The target was the MPN domain-containing protein from Sphingobium.

Target sequence (residues cited without a prefix): MPFQANCELGAVDLYDAQGLLIERITLIGDHHSLAIDLAHLVPRLLACPCRTVILHHSHPSGRAEPSEADIAATRAVAGLLRLFGMQLHDHVIVGAQARFSFRGEGLI

Starting antibody Fv (heavy chain H: and light chain L:, each numbered sequentially): VH: QVQLVESGGGLIQPGGSLRLSCAVSGFTVSRYDMTWVRQAPGKGLEWVSVILLFGETYYADSVVGRFTISRDNSKNTLYLQMNSLRAEDTAVYYCASDSPFPGSFFGLAYWGQGTLVTVSS VL: DIQMTQSPSTLSASVGDRVTITCRASQSISNYLAWYQQKPGKAPKLLIYDASSLQSGVPSRFSGSGSGTEFTLTISSLQPDDFATYYCQQYYSPDSLTFGQGTKVDIK

Structure prediction before any mutation:
């Protein structure tokens, strides 16, 4: 399976207590995105006076419904952020024909 | 502090080309979905095009193949290249963005003043 | 494309009246709907996002409700500043961010 040829794009947006965007961390997603994301994410969280996080995720297929893997990864990131005293405000998924907000749909 | 300023409108003959610019201040143009919306004289709002956070572009059926949305992050500017212009493209063109502050999908929170494009022989 | 139909197209009302405008989508758009106000010669102004959330700086006499295919904008007590044209817009499908045709609110 050519996972790199069909990589999903993502970003982690880090906001301060006043809601100003401090940093955007760009991700290239595959089946192992969470493990790779942790290796790049933790040093940035340690360096950042951030309070609030939004995950952004693009689906190449054009659909926006989260997979079981997306839900599990979102919950894992939410748990990690709580350890740093932060909150996952939302995870938004965007495809050509649909958008999906985890918060808006009651999943977080 | 947020300001969107359109320019590049004017009078053009059918079949001609124009490039609209939207100068953005108060936020970084690549951070948000950026949208063009038009309004023909005496008519309602019509969505024209969007460029999404990750660079995907979409167009209304009435303009696809003729218009191209783009952005230049170094100039913090959104563009609309309009080719093969027709009389029905006559409108005030607005650039707009969703909220620059955290939220899922906040609608179009910021709008420019608009620039008039008139396509007439 | 998702069609957005507003009703009525025009209404006449007096200061103090309760005004209700409806917007119907041709398919479910969840709650991904915004309401805008536009006065002649001016750019539109966002009033309501996510069907029911009031934008900052918008008076509390404005409220929104609905989900799925039917949505309502309500002005609880019409003020002189509220005579304008109102538009709904769906942003569920990024490839067709369609507006309703508008509702003009005129003074009686």
């Amino acid at each position: 399976m050519p996972f790199q040829a069909n990589c999903e794009l993502g970003a982690v947006d880090l906001y301060d207590a006043q809601g100003l965007l401090i940093e955007r961390i760009t991700l290239i997603g595959d089946h192992h995105s969470l493990a790779i994301d942790l290796a790049h994410l933790v040093p940035r969280l340690l360096a950042c006076p951030c309070r609030t996080v939004i995950l952004h995720h693009s689906h190449p297929s054009g659909r926006a419904e989260p997979s079981e893997a997306d839900i599990a990864a979102t919950r894992a990131v939410a748990g990690l952020l709580r350890l740093f005293g932060m909150q996952l405000h939302d995870h938004v998924i965007v495809g050509a024909q649909a958008r999906f907000s985890f918060r808006g749909e009651g999943l977080i | 502090q947020v300001q969107l300023v359109e320019s590049g409108g004017g009078l053009i003959q059918p079949g001609g080309s124009l490039r609209l610019s939207c100068a953005v201040s108060g936020f970084t143009v690549s951070r948000y979905d950026m949208t063009w919306v038009r309004q023909a004289p005496g008519k309602g709002l019509e969505w024209v095009s969007v460029i999404l956070l990750f660079g995907e572009t979409y167009y209304a059926d009435s303009v696809v193949g003729r218009f191209t949305i783009s952005r230049d992050n170094s100039k913090n500017t959104l563009y609309l290249q309009m080719n093969s212009l027709r009389a029905e493209d006559t409108a005030v063109y607005y650039c707009a963005s969703d909220s620059p502050f955290p939220g899922s999908f906040f609608g179009l929170a910021y709008w420019g003043q608009g620039t008039l494009v008139t396509v007439s022989s | 494309d998702i069609q957005m139909t507003q009703s009525p197209s025009t209404l006449s009302a007096s200061v103090g009246d309760r005004v209700t405008i409806t917007c119907r989508a041709s398919q479910s758009i969840s709650n991904y709907l915004a309401w805008y106000q536009q006065k002649p010669g001016k750019a539109p102004k966002l009033l309501i996002y996510d069907a029911s959330s009031l934008q900052s700086g918008v008076p509390s006499r404005f409220s929104g409700s609905g989900s799925g295919t039917e949505f309502t904008l309500t002005i609880s007590s019409l003020q002189p500043d509220d005579f304008a044209t109102y538009y709904c817009q769906q942003y569920y499908s990024p490839d067709s961010l369609t507006f309703g045709q508008g509702t003009k609110v005129d003074i009686k």

All structures and binding outcomes were predicted from modelled complexes rather than measured.

## Candidate 1

When H:D33→L + H:L53→Y was tried, predicted binding dropped sharply. H:D33 had formed a salt bridge with the target's R99, and H:L53 had rested against R24 and H56. The variant could not be placed reliably. Losing the charge pair was a plausible cause, although the bulkier tyrosine may also have contributed.

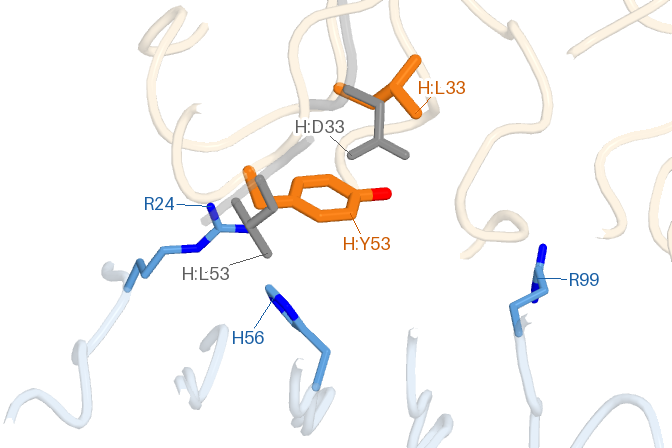
H:D33→L + H:L53→Y near R24, H56 and R99, with old side chains in gray, new ones in orange and target residues in blue. Throughout, dashed lines are the polar contacts of just the one model drawn; the text counts only contacts that most of the models share.

## Candidate 2

The H:F54→L variant was expected to bind more strongly than the starting antibody, and it became the working design. In CDR-H2, phenylalanine had touched L9, G10, A11, H56 and S58, whereas leucine kept only L9 and G10. Elsewhere, H:S30 gained a backbone hydrogen bond to R24, and H:F105 left S101. The smaller hydrophobic residue may have let neighbouring loops settle more comfortably.

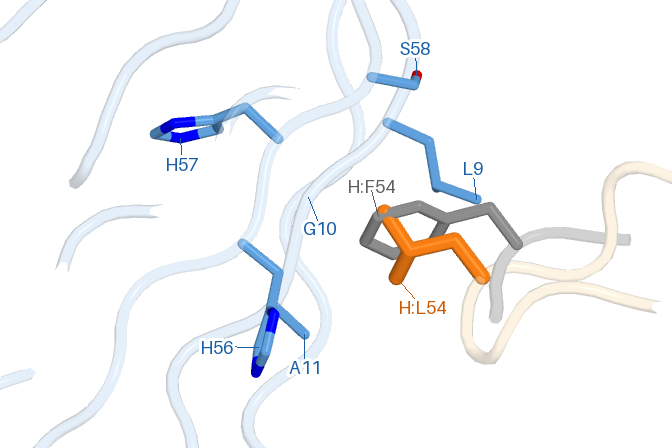
H:F54→L beside L9, G10, A11, H56 and S58.

## Candidate 3

L:S93→L + L:P94→K appeared to impair modelled binding severely. In CDR-L3, the serine had hydrogen-bonded to the Q97 backbone, and the proline had lain against G95, A98 and R99. No dependable binding mode emerged, perhaps because the swaps removed both a hydroxyl and a loop-stiffening ring while bringing positive charge near R99.

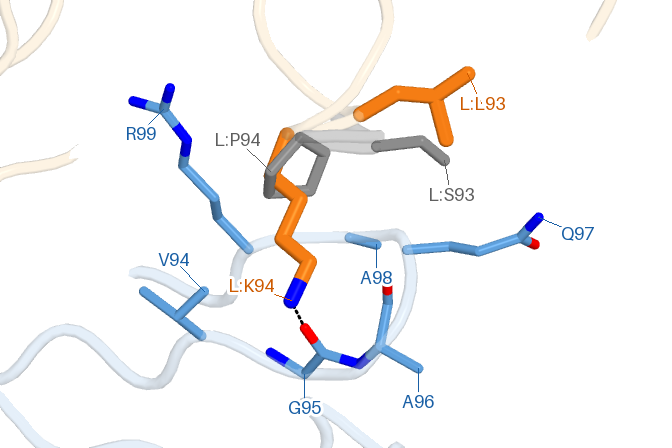
L:S93→L + L:P94→K along target residues V94 to R99.

## Candidate 4

Where H:F105→N + L:Y32→L + L:Y92→I + L:P94→Q was made, predicted affinity fell steeply. H:F105 had lacked a stable partner, but L:Y32 had touched R99 and hydrogen-bonded to E105 and the S101 backbone, bonds that a leucine side chain cannot make. L:Y92 and L:P94 had both met A98 and R99. The new complex was uncertain, and no single swap could be blamed.

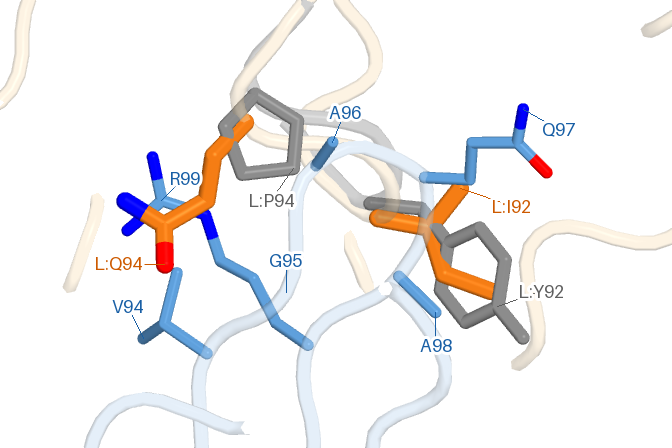
L:Y92→I + L:P94→Q near V94 to R99, overlaid on the earlier design's pose.

## Candidate 5

For H:L54→T + H:F105→L + L:Y92→V + L:P94→E, the computed direction of binding was strongly downward. The original residues had covered L9, G10, G95, A98 and R99, and their replacements found no convincing arrangement. Shorter, branched side chains at H:54 and L:92 may have covered these surfaces poorly.

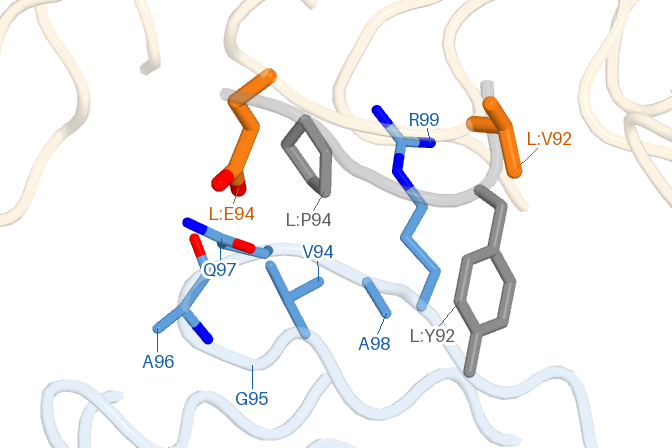
L:Y92→V + L:P94→E beside V94 to R99.

## Candidate 6

With H:R31→I + H:L53→M + H:Y58→V + L:Y32→Q, binding dropped greatly in the model. H:R31 had engaged G19, L21 and R24, H:L53 had met H56, and H:Y58 had leaned on A96. The new contacts could not be established, but removing two interface tyrosines at once plausibly cost both packing and the L:Y32 hydrogen bonds.

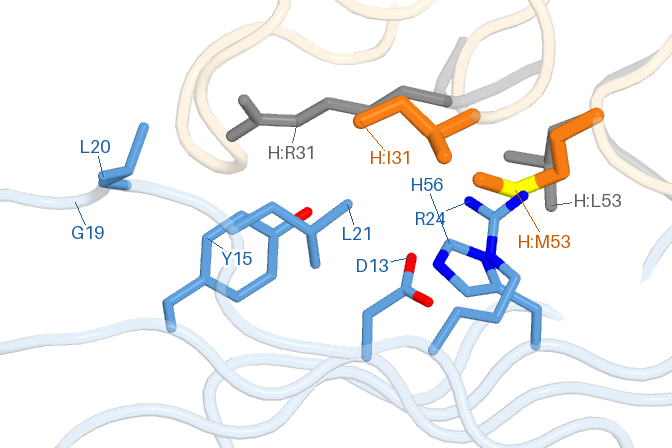
H:R31→I + H:L53→M near G19, L21, R24 and H56, superimposed on the earlier design's pose.

## Candidate 7

The H:R31→S + H:L54→F + H:F105→R + H:F106→L variant was expected to bind far more weakly than the working design. Its placement was unresolved. It reversed the favourable swap at H:54 and shortened the side chain that had reached G19 and L21. Neither replaced CDR-H3 phenylalanine had held a persistent contact, although either might have supported the loop.

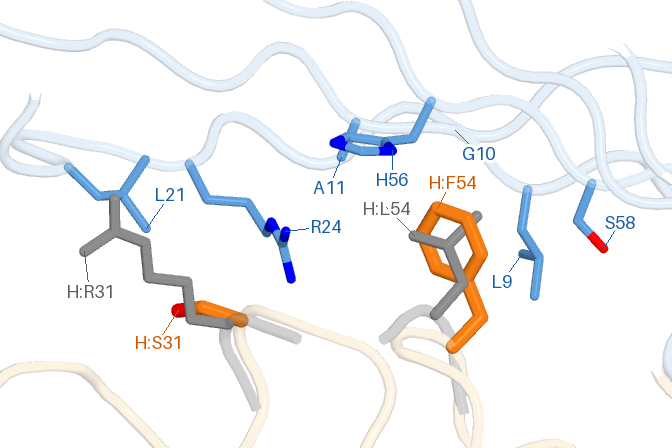
H:R31→S + H:L54→F with L9, G10, L21, R24 and H56.

## Candidate 8

H:F105→R alone appeared to impair predicted binding severely. Unlike the phenylalanine, which had no consistent partner, arginine formed a salt bridge with D90. H:F101 also gained contact with H89, and L:P94 with Q97. However, H:Y58 lost A96, and L:S93 lost its hold on Q97. In this setting, the new charge pair may have come at the expense of the fit elsewhere.

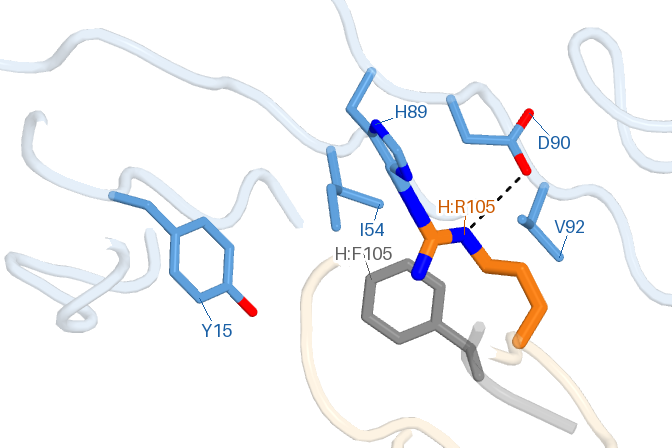
H:F105→R near H89, D90 and V92.

## Candidate 9

Where H:P102→I + L:Y32→H + L:Y92→P + L:P94→G was introduced, computed affinity fell markedly. H:P102 had only grazed the target, whereas L:Y92 had shared a backbone hydrogen bond with R99. No trustworthy complex resulted. Proline lacks an amide hydrogen and glycine adds flexibility, so together they may have disturbed the backbone pairing of CDR-L3.

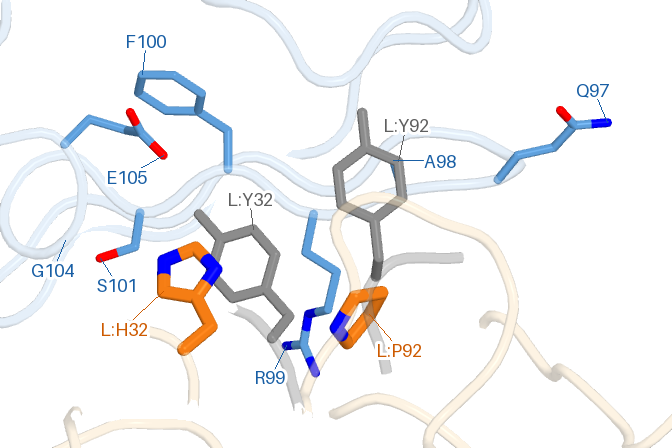
L:Y32→H + L:Y92→P beside A98, R99, S101 and E105.

## Candidate 10

For L:Y92→L alone, predicted binding moved far downward. Tyrosine had covered A98 while its backbone bonded to R99, and with leucine the antibody had no well-defined position. Because leucine can make the same backbone bond, the result suggested that the tyrosine side chain itself mattered.

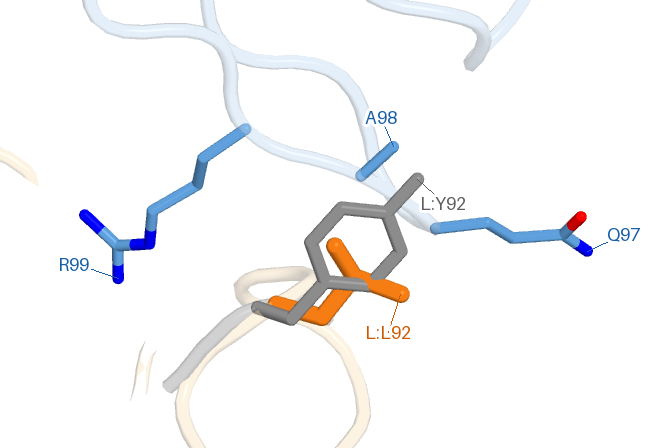
L:Y92→L near Q97, A98 and R99, laid onto the earlier design's pose.

## Candidate 11

When H:R31→Y + H:G103→E + L:D50→S + L:D95→N was tried, modelled binding rose, and all four swaps entered the working design. H:Y31 retained the L21 and R24 contacts but gave up arginine's bond to G19. L:N95 added a second hydrogen bond to the A96 backbone, consistent with an amide donating where aspartate cannot. H:E103 still only brushed H89, and L:S50 stayed unengaged, while H:L52 gained contact with V94 and H:L53 with R24. The benefit could not be assigned to one swap.

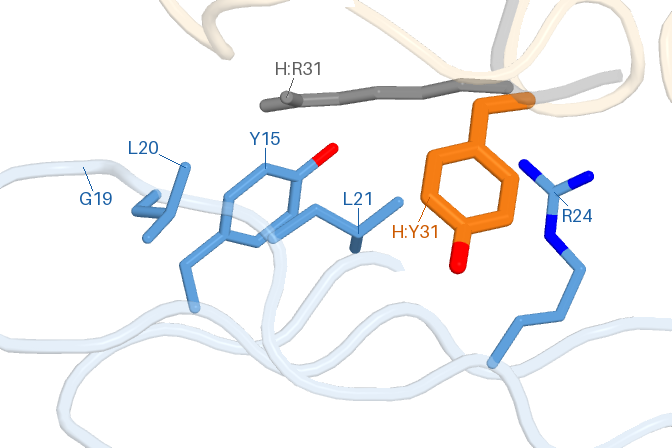
H:R31→Y beside G19, L21 and R24.

## Candidate 12

The H:Y31→D + H:E56→S + H:T57→K + H:P102→L variant was expected to bind much more weakly than the working design. H:D31 added a salt bridge with R24, and H:L102 spread over Y15, T52, I54 and H89, but the proline's backbone bond to H89 disappeared. H:L52 also lost V94, and H:L54 lost H56, while H:56 and H:57 made little or no contact either way. The losses may have outweighed the gains.

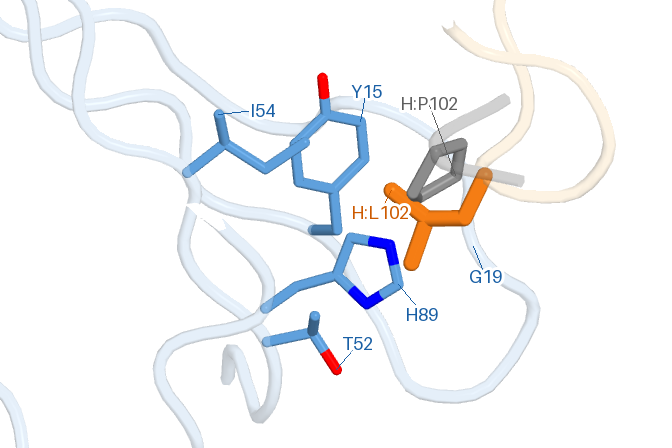
H:P102→L among Y15, T52, I54 and H89.

## Candidate 13

H:Y31→R + H:G55→L + H:P100→D + L:S93→I appeared to weaken computed binding drastically, leaving no credible docking. Isoleucine removed the hydroxyl that had bonded to the Q97 backbone. H:G55 had made no lasting contact and H:P100 had only skimmed Y15, but replacing glycine and proline could have reshaped their loops.

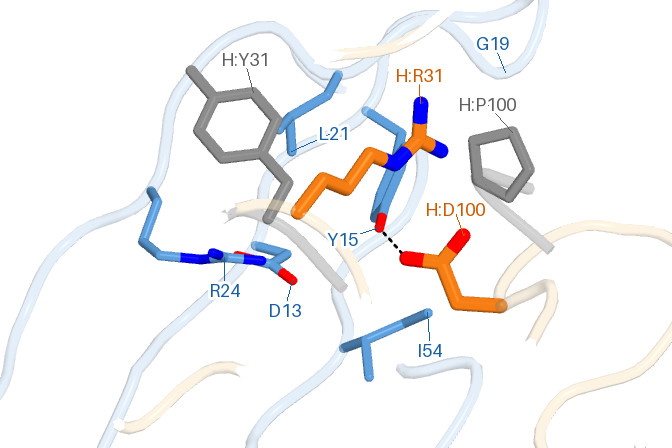
H:Y31→R + H:P100→D near Y15, L21 and R24.

## Candidate 14

Where L:Y92→L was made in the updated working design, predicted affinity declined, though less severely than in candidate 10. Leucine preserved the A98 contact and the R99 backbone bond, yet H:P102 lost its bond to H89 and H:F105 lost a contact with V92. The tyrosine may therefore have helped to position CDR-H3 indirectly.

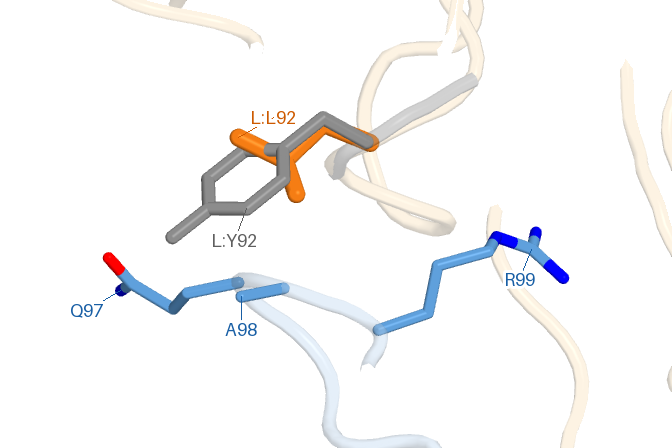
L:Y92→L beside Q97, A98 and R99.

## Candidate 15

For H:Y31→E, modelled binding showed essentially no movement, and tyrosine was retained. Glutamate kept the L21 contact and the backbone bond to R24, suggesting that neither required a ring. Elsewhere, H:F101 gained H89, while H:L52 lost V94 and H:L54 lost H56.

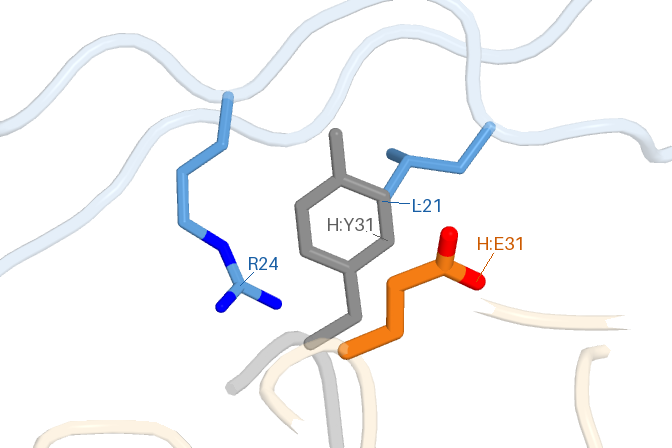
H:Y31→E beside L21 and R24.

## Candidate 16

With H:G55→W + L:N31→L + L:Y32→S + L:Y92→H, predicted binding dropped heavily, and the bound geometry was indeterminate. The first two positions had offered little direct contact. Serine was probably too short to reproduce the bonds from L:Y32 to S101 and E105, although the other swaps could also have been damaging.

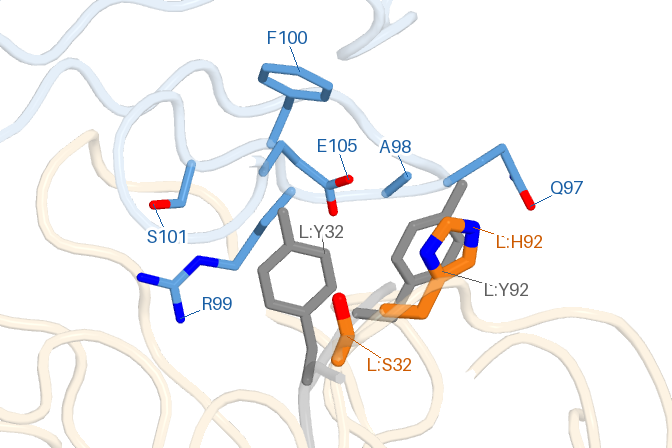
L:Y32→S + L:Y92→H near A98, R99, S101 and E105.

## Candidate 17

The H:Y32→S + H:F105→R variant was expected to bind more strongly than the working design, and both swaps were kept. H:Y32 had lightly touched Y15 and L21, and H:F105 had rested on V92, but neither replacement engaged the target steadily. H:P102 gained G19 and T52, while H:Y31 and H:L53 lost R24. These contacts did not clearly explain the gain. The contrast with candidate 8 suggested that the effect of arginine depended on the surrounding sequence.

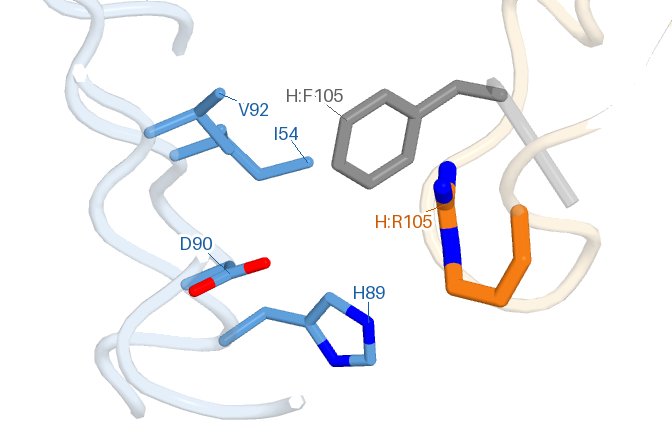
H:F105→R near I54, H89, D90 and V92.

## The resulting design

Candidate 17 was the best design overall, with predicted binding far above that of the start. It carried H:R31→Y + H:Y32→S + H:F54→L + H:G103→E + H:F105→R + L:D50→S + L:D95→N, and its interface was modelled with confidence.

Final sequence: VH: QVQLVESGGGLIQPGGSLRLSCAVSGFTVSYSDMTWVRQAPGKGLEWVSVILLLGETYYADSVVGRFTISRDNSKNTLYLQMNSLRAEDTAVYYCASDSPFPESRFGLAYWGQGTLVTVSS VL: DIQMTQSPSTLSASVGDRVTITCRASQSISNYLAWYQQKPGKAPKLLIYSASSLQSGVPSRFSGSGSGTEFTLTISSLQPDDFATYYCQQYYSPNSLTFGQGTKVDIK

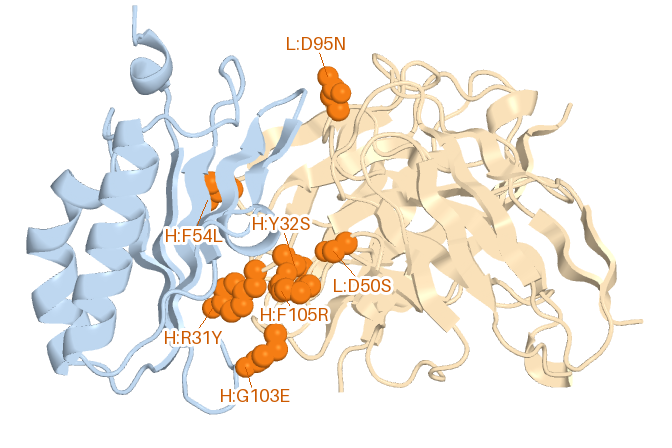
The final complex, with the target in pale blue, the binder in pale orange and side chains differing from the start as orange spheres.

The predictions favoured a light chain that followed the target from V94 to R99, largely through hydrogen bonds involving the backbone. The preferred residues were tyrosine at L:92, a small hydroxyl-bearing residue at L:93, proline at L:94 and possibly an amide at L:95, although only L:92 was tested alone. Nearby, L:Y32 supplied a ring against R99 and a hydroxyl for S101 and E105.

On the heavy chain, the favoured design paired acidic H:D33 with R99 and set leucines at H:52 to H:54 against V94, H56, L9 and G10, with leucine preferred over phenylalanine at H:54. H:Y58 covered A96, H:P102 bonded through its backbone to H89, and aromatic H:F106 covered V92 and S101. H:31 accepted either tyrosine or glutamate, whereas H:105 depended on context. The predictions argued against replacing L:Y32 or L:Y92, against combinations that removed loop prolines, and against adding a salt bridge at the cost of existing packing and hydrogen bonds.